Researcher: The target is serine acetyltransferase: MATMIWSLNIALHSCDISPEAIIGKGFKIYHSVGIVIGNVRIGENLKIFQNVTIGSAVNNREKMIGDNVCLFSGCCVLNKIGDNVVVGANSVVLDEFPSNVTIAGIPAKIIKTKKAKLLNKAHIKKMGSLQQGM

The starting nanobody, numbered sequentially along its chain, is: QVQLQESGGGLVQAGGSLRLSCAASGNIYRILVMGWYRQAPGKERELVAGITRNGAAGYADSVKGRFTISRDNAKNTVYLQMNSLKPEDTAVYYCAVIAFDSRRDLRLYNYWGQGTQVTVSS

Computed backbone of the complex, before any changes:
């Protein structure tokens, strides 16, 4: 029972979120109208817009949505997606998708692949160290 | 339980048209996606078209511009208008519905129709 999100009052008035859903910290709803979240497990810092549906045919033993995901309005996420994924408006996710992609369409397809964030962070740190040594 | 009633299949000459329909009935909390799959003999089932609750539609490349999916939310019915039919469109067409059938559990179910034969003669 203590697996519910910390924004339960919002869910009771404008969202329909399963009491068995497991949602990590930093969950943000930009517009709560028409949101439905089933019995799923979601990582940290999820951002969602109106009319977003997240659902699964299985229970929440397995993380369905990773960290730092953004779900634009009207999309349906019906299968697993990794970290740092953006799902475009009105998209339907029927397949599994890895981390670090932007996906869109019906059915959703990868439309952009982000470069590995760790590589980009290491590159930025290297440049910053050069500047400090000067 | 959700029941799907399909209709509209049959035999048609190349260049012709058919309109498939599929009505969903039963105890349904929320239908998320309705659509059509097809399976030709010896081939895997493939997605033809799908449509969301808010009317956004997607199509397989092989049918774009020839097929149109639409839905009537008041009747929980999806339609597939198939124009400019070709012999390669010959297949069994299956209605598919993805829904939450109960607000209590909010668990997804996939419902399939029995299939309707579409045969396009040359």
């Amino acid at each position: 029972m203590a697996t519910m999100i910390w924004s339960l009052n919002i869910a009771l008035h404008s969202c329909d979120i399963s009491p068995e859903a497991i949602i990590g910290k930093g969950f943000k709803i930009y517009h709560s109208v028409g949101i439905v979240i089933g019995n799923v497990r979601i990582g940290e810092n999820l951002k969602i817009f109106q009319n977003v549906t997240i659902g699964s045919a299985v229970n929440n033993r397995e993380k369905m949505i990773g960290d730092n995901v953004c779900l634009f309005s009207g999309c349906c996420v019906l299968n697993k997606i990794g970290d740092n994924v953006v799902v475009g408006a009105n998209s339907v996710v029927l397949d599994e998708f890895p981390s670090n992609v932007t996906i869109a369409g019906i059915p959703a397809k990868i439309i952009k692949t982000k470069k590995a964030k760790l590589l980009n962070k290491a590159h930025i740190k290297k440049m910053g160290s050069l500047q400090q040594g000067m | 339980q959700v029941q799907l009633q399909e209709s509209g299949g049959g035999l048609v000459q190349a260049g012709g048209s058919l309109r498939l329909s599929c009505a969903a009935s039963g105890n349904i909390y929320r239908i998320l996606v309705m659509g059509w799959y097809r399976q030709a003999p010896g081939k895997e089932r493939e997605l033809v078209a799908g449509i969301t609750r808010n009317g956004a539609a997607g199509y397989a490349d092989s049918v774009k511009g020839r097929f149109t999916i639409s839905r009537d939310n008041a009747k929980n019915t999806v339609y597939l208008q198939m124009n400019s039919l070709k012999p390669e469109d010959t297949a069994v067409y299956y209605c598919a519905v993805i829904a939450f059938d109960s607000r209590r559990d909010l668990r997804l179910y996939n419902y399939w129709g029995q299939g309707t034969q579409v045969t396009v003669s040359s």

Modeller: All the structures and binding effects discussed here are computed predictions, not measurements.

Researcher: Is Leu106Ile/Arg107Tyr, in the binder's CDR3, a neutral change for binding?

Modeller: No, it's predicted to be very detrimental. Leu106 lies against target Asp16, Ser18 and Val36, whereas isoleucine meets Gly38 instead. Position 107 trades target Ala57 for contact and a hydrogen bond with Asn39. These gains apparently can't replace what is lost, and the starting design remains our template.

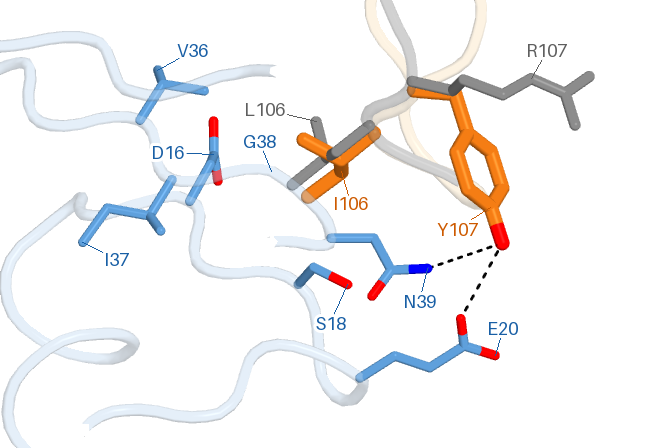
Leu106Ile/Arg107Tyr near target Asp16, Ser18 and Asn39, with old side chains gray, new ones orange and target residues blue. Only one of the repeated predictions is pictured each time, with dashes for its possible hydrogen bonds; some don't hold up in repeat predictions, and the text doesn't count them.

Researcher: Would Leu32Tyr/Leu108Tyr, in CDR1 and CDR3, leave binding unaffected?

Modeller: No, predicted binding drops sharply. Leu32 rests on target Thr53, while Leu108 fits against Gly55, Ser56 and Leu78 and shares a backbone hydrogen bond with Ser56. The variant can't be placed reliably, so crowding by the larger rings is only a guess.

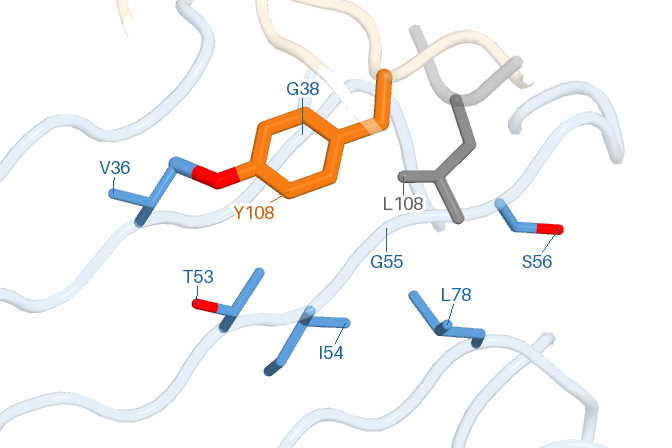
Leu108Tyr beside target Gly55, Ser56 and Leu78.

Researcher: I'm considering ordering Leu106Phe/Arg107Asp. Does it bind better or worse than the template?

Modeller: Worse, in the prediction. Phenylalanine keeps target Asp16 and Ser18 and exchanges Val36 for Gly38, but Asp107 finds no stable partner. Binder Phe100 also loses target Thr53, and binder Leu108 its backbone bond to Ser56, suggesting a wider disturbance of CDR3.

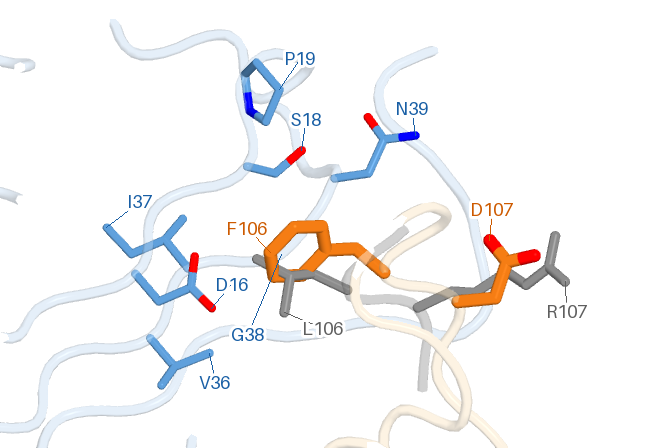
Leu106Phe/Arg107Asp with target Asp16, Ser18 and Gly38.

Researcher: Is Thr52Lys/Tyr59Leu, in CDR2, neutral?

Modeller: No, it's predicted to be beneficial, and both edits enter the template. Thr52 only grazes the target. The longer lysine hydrogen-bonds to target Asn90 and the Gly74 backbone, and lies along Val92 and Ile106. Position 59 just brushes target Ile106 either way. The new contacts are lysine's, though this pairing doesn't separate the edits' contributions.

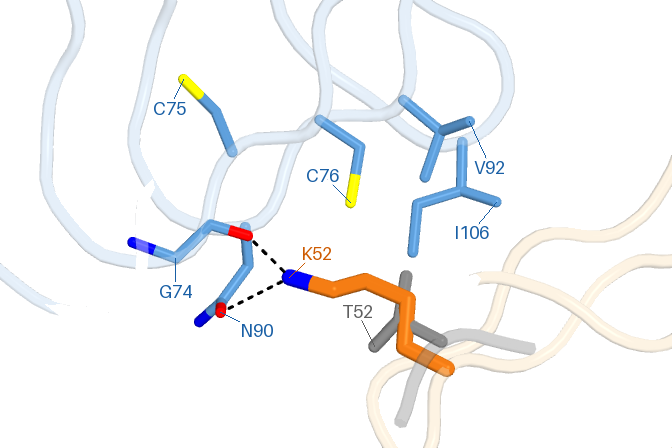
Thr52Lys among target Gly74, Asn90, Val92 and Ile106.

Researcher: Is it true that Gly50Ile/Asn54Arg, also in CDR2, would leave binding unaffected?

Modeller: No, predicted binding rises, and both are carried forward. Glycine hardly reaches target Ile106, whereas isoleucine covers Val92, Ile106 and Pro107, a nonpolar patch suited to its hydrocarbon side chain. Position 54 gives up its hydrogen bond to target Asn90.

Elsewhere in the binder, Ala56 loses target Asn90, Lys52 shifts its Asn90 bond to that residue's backbone and leaves Ile106, and Leu106 gains a backbone bond with target Asn39. Burying the patch plausibly outweighs the losses.

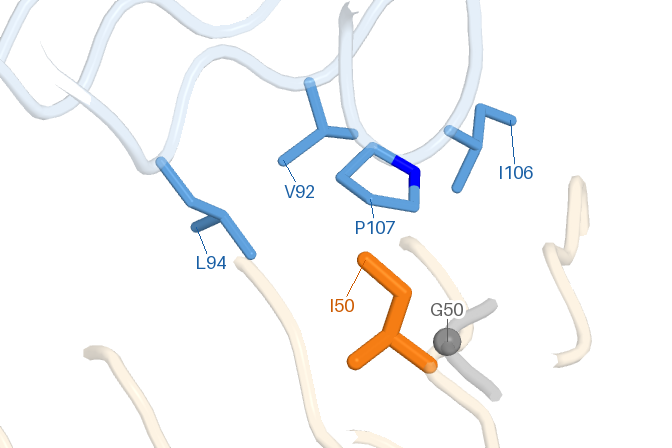
Gly50Ile beside target Val92, Leu94, Ile106 and Pro107.

Researcher: Would Phe100Tyr/Arg107His, in CDR3, bind better or worse than this template?

Modeller: Worse; modelled binding drops. Phe100 sits against target Val36, Gly38, Thr53 and Gly55. Tyrosine keeps only Val36 and adds a hydrogen bond to the Ile54 backbone, while binder Leu106 and Leu108 lose their backbone bonds. Position 107 stays marginal. Accommodating the hydroxyl may displace the ring and its loop.

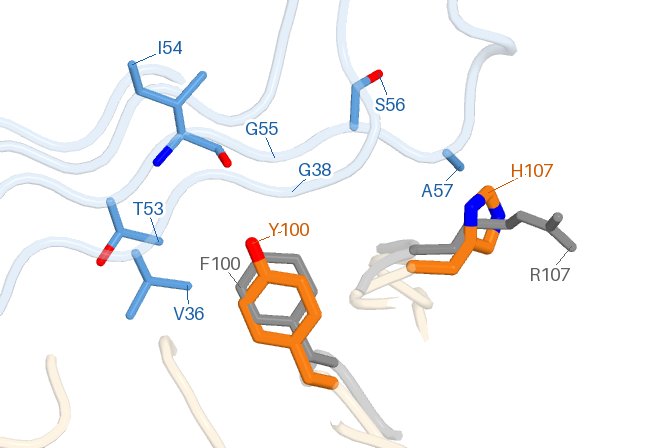
Phe100Tyr/Arg107His near target Val36, Ile54, Ser56 and Ala57.

Researcher: Is Arg103Tyr/Leu106Arg, also in CDR3, a neutral change?

Modeller: Yes, predicted neutral, so the template stands. Position 103 loses its salt bridge to target Asp16, but Arg106 forms one while preserving the Ser18 and Gly38 contacts and the Asn39 backbone bond. The positive charge seems able to serve from either position.

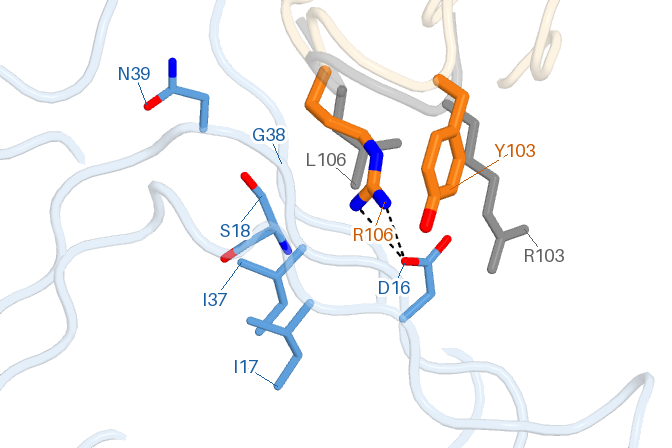
Arg103Tyr/Leu106Arg with target Asp16, Ser18, Gly38 and Asn39.

Researcher: Would Leu32Ser/Leu106Thr leave binding as it is?

Modeller: No, it's expected to drop. The small serine loses leucine's close fit with target Thr53. Thr106 hydrogen-bonds to target Ser18 and keeps the Asn39 bond, but leaves Gly38. Binder Phe100 loses target Gly55, although binder Arg30 gains Val36 and Lys52 regains a bond to Asn90. The added polar contacts apparently don't repay the lost packing.

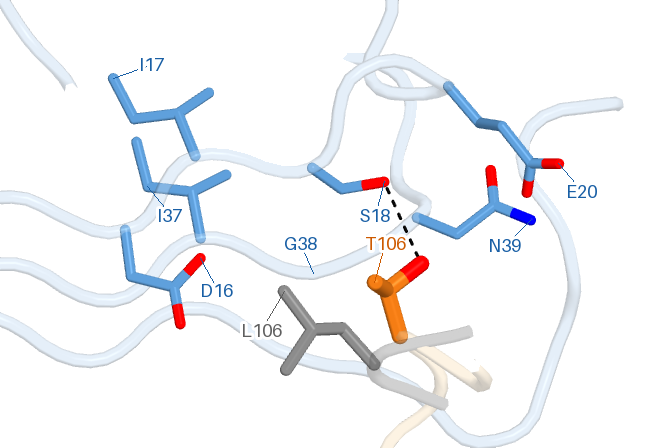
Leu106Thr beside target Ser18, Gly38 and Asn39.

Researcher: If I order Phe100Leu/Leu106Thr, should I expect better or worse binding?

Modeller: Far worse, by prediction. Leu100 only skims target Val36, and Thr106 is left with faint contacts and no Asn39 bond. Since threonine holds that bond in the previous round, losing the broad aromatic ring may be what loosens the loop here.

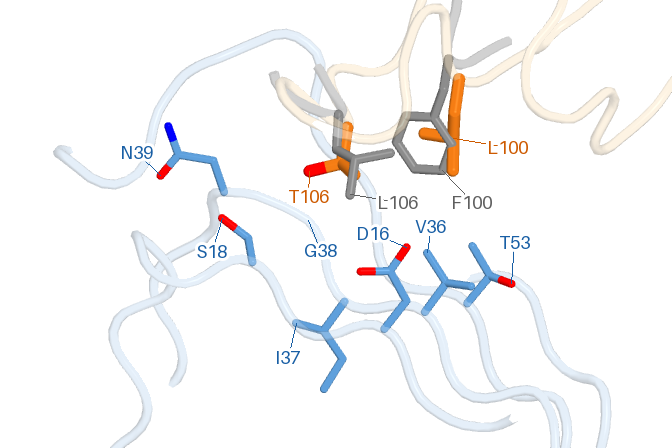
Phe100Leu/Leu106Thr near target Ser18, Val36, Asn39 and Thr53.

Researcher: Is Arg54Tyr/Leu108Met neutral as far as binding goes?

Modeller: Yes, as modelled, and it isn't adopted. Neither residue at 54 engages the target consistently. Methionine keeps target Gly55, Ser56 and Leu78 and adds Ala57, while binder Ile50 picks up Leu94. The backbone bond to target Ser56 disappears, so it seems dispensable in this setting.

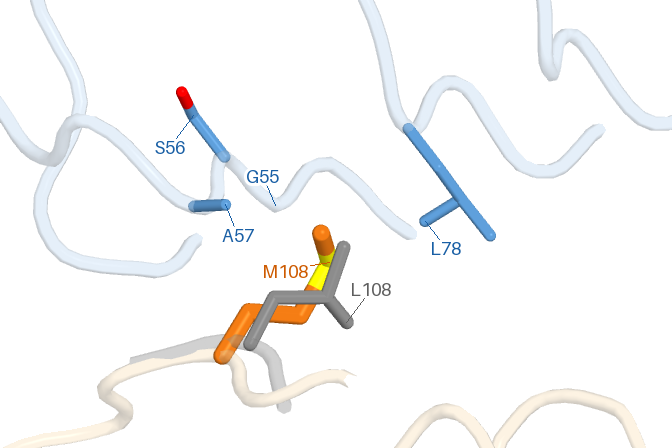
Leu108Met with target Gly55, Ser56, Ala57 and Leu78.

Researcher: Is it true that Ile50Val/Phe100Tyr wouldn't affect binding?

Modeller: No, computed binding falls steeply. The shorter valine keeps target Ile106 and meets Leu94, but loses Val92 and Pro107. Tyr100 again trades much of its packing for a bond to the target's Ile54 backbone, and binder Leu108 loses its Ser56 bond. A poorer fit in both loops probably adds up.

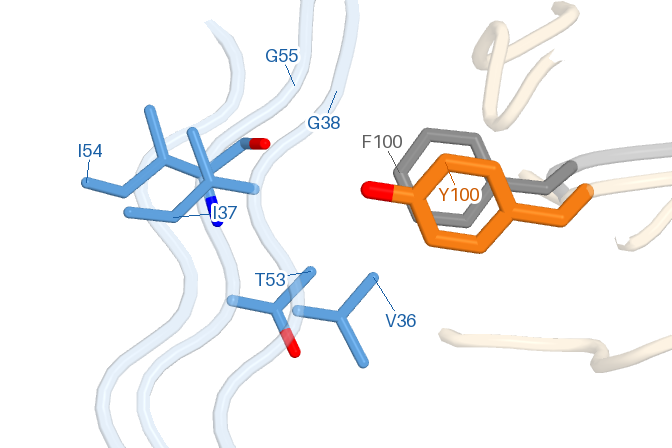
Phe100Tyr among target Val36, Thr53, Ile54 and Gly55.

Researcher: Does Lys52Asn/Arg54Asn bind better or worse than the template?

Modeller: Neither; the prediction is about the same, so the template stays. Asn52 keeps the bond to the target's Asn90 backbone but loses Gly74 and Val92. Asn54 restores its original hydrogen bond to Asn90, which may compensate.

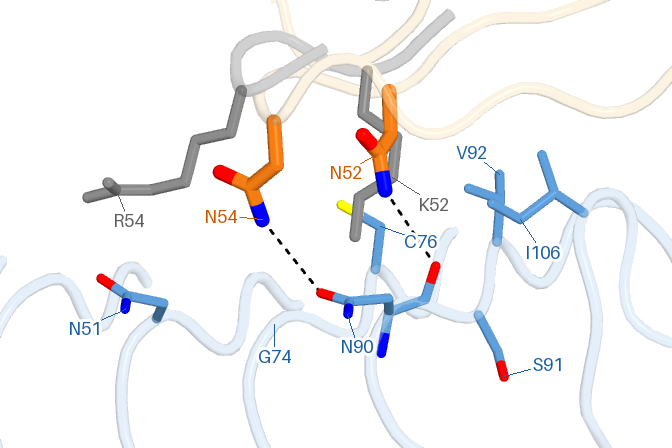
Lys52Asn/Arg54Asn near target Gly74, Asn90 and Val92.

Researcher: Is Lys52Asn/Leu108Val a neutral change?

Modeller: Yes, predicted neutral, and neither edit is kept. Asn52 again holds only the target's Asn90 backbone. Valine no longer reaches target Leu78 but retains Gly55, Ser56 and the backbone bond. Both positions appear to tolerate these shorter side chains, even without asparagine at 54.

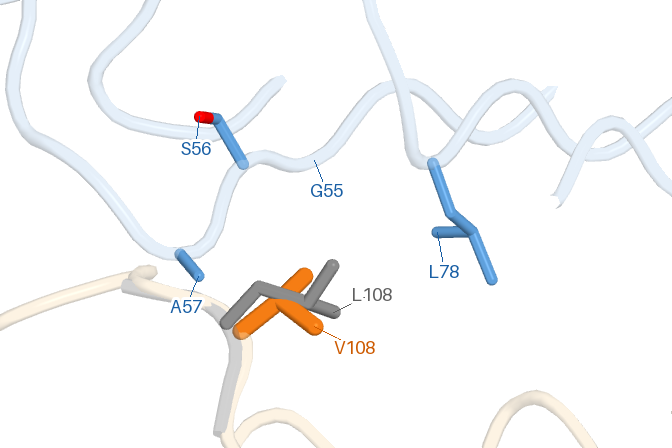
Leu108Val beside target Gly55, Ser56 and Leu78.

Researcher: Would Arg30Tyr/Ile50Phe, in CDR1 and CDR2, leave binding unaffected?

Modeller: No, a large drop is predicted. Arg30 has no lasting contact in the template, while Ile50 fits against target Val92, Ile106 and Pro107. Phenylalanine might be too bulky there, but the variant's placement is too uncertain for contacts to explain the result.

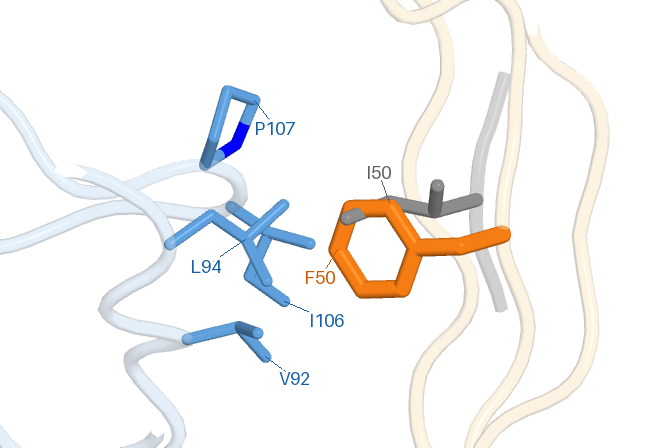
Ile50Phe with target Val92, Leu94, Ile106 and Pro107.

Researcher: I'm weighing Tyr29Phe/Arg54Asn, in CDR1 and CDR2. Better or worse?

Modeller: Neither; expected binding is about the same, and the template is unchanged. Removing the hydroxyl at 29 removes its hydrogen bond to target Asp16, and this time Asn54 only brushes target Asn90. That suggests the tyrosine's bond contributes little.

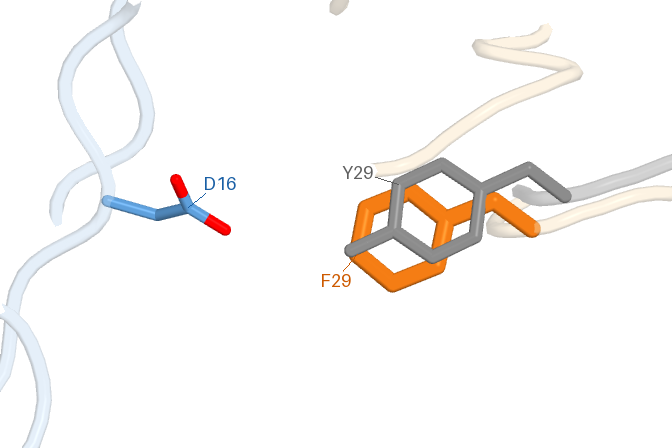
Tyr29Phe beside target Asp16.

Researcher: Which design comes out best overall?

Modeller: The one carrying Gly50Ile/Thr52Lys/Asn54Arg/Tyr59Leu. It is predicted to bind far better than the start, with a confidently modelled interface: QVQLQESGGGLVQAGGSLRLSCAASGNIYRILVMGWYRQAPGKERELVAIIKRRGAAGLADSVKGRFTISRDNAKNTVYLQMNSLKPEDTAVYYCAVIAFDSRRDLRLYNYWGQGTQVTVSS

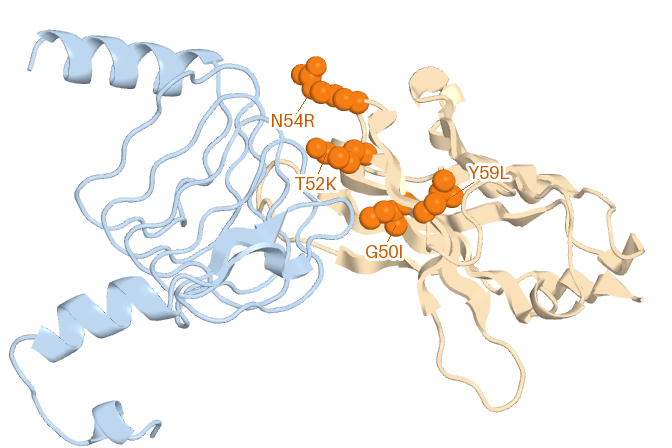
The final complex, with the target pale blue, the binder pale orange and side chains that differ from the start as orange spheres.

Researcher: What does this target want from a binder?

Modeller: In CDR2, the predictions favor a medium-sized nonpolar side chain at 50, with isoleucine covering target Val92, Ile106 and Pro107. At 52 they favor a hydrogen-bond donor that reaches the target's Asn90 backbone, either lysine or asparagine. Position 54 is permissive.

In CDR3, they favor phenylalanine at 100 against target Val36, Gly38, Thr53 and Gly55, and an arginine at 103 or 106 facing target Asp16. Leucine or arginine suits 106, and leucine, methionine or valine suits 108. Binder Leu32, Leu47 and Ile98 add packing against target Thr53, Pro107 and Leu78, respectively.

Because the edits come in pairs, individual preferences remain inferences. Still, the predictions argue against tyrosine or leucine at 100, valine or phenylalanine at 50, serine or tyrosine at 32, tyrosine at 108, and isoleucine, threonine or phenylalanine at 106. Around binder positions 100 and 106 especially, they favor keeping close packing over trading it for a new hydrogen bond.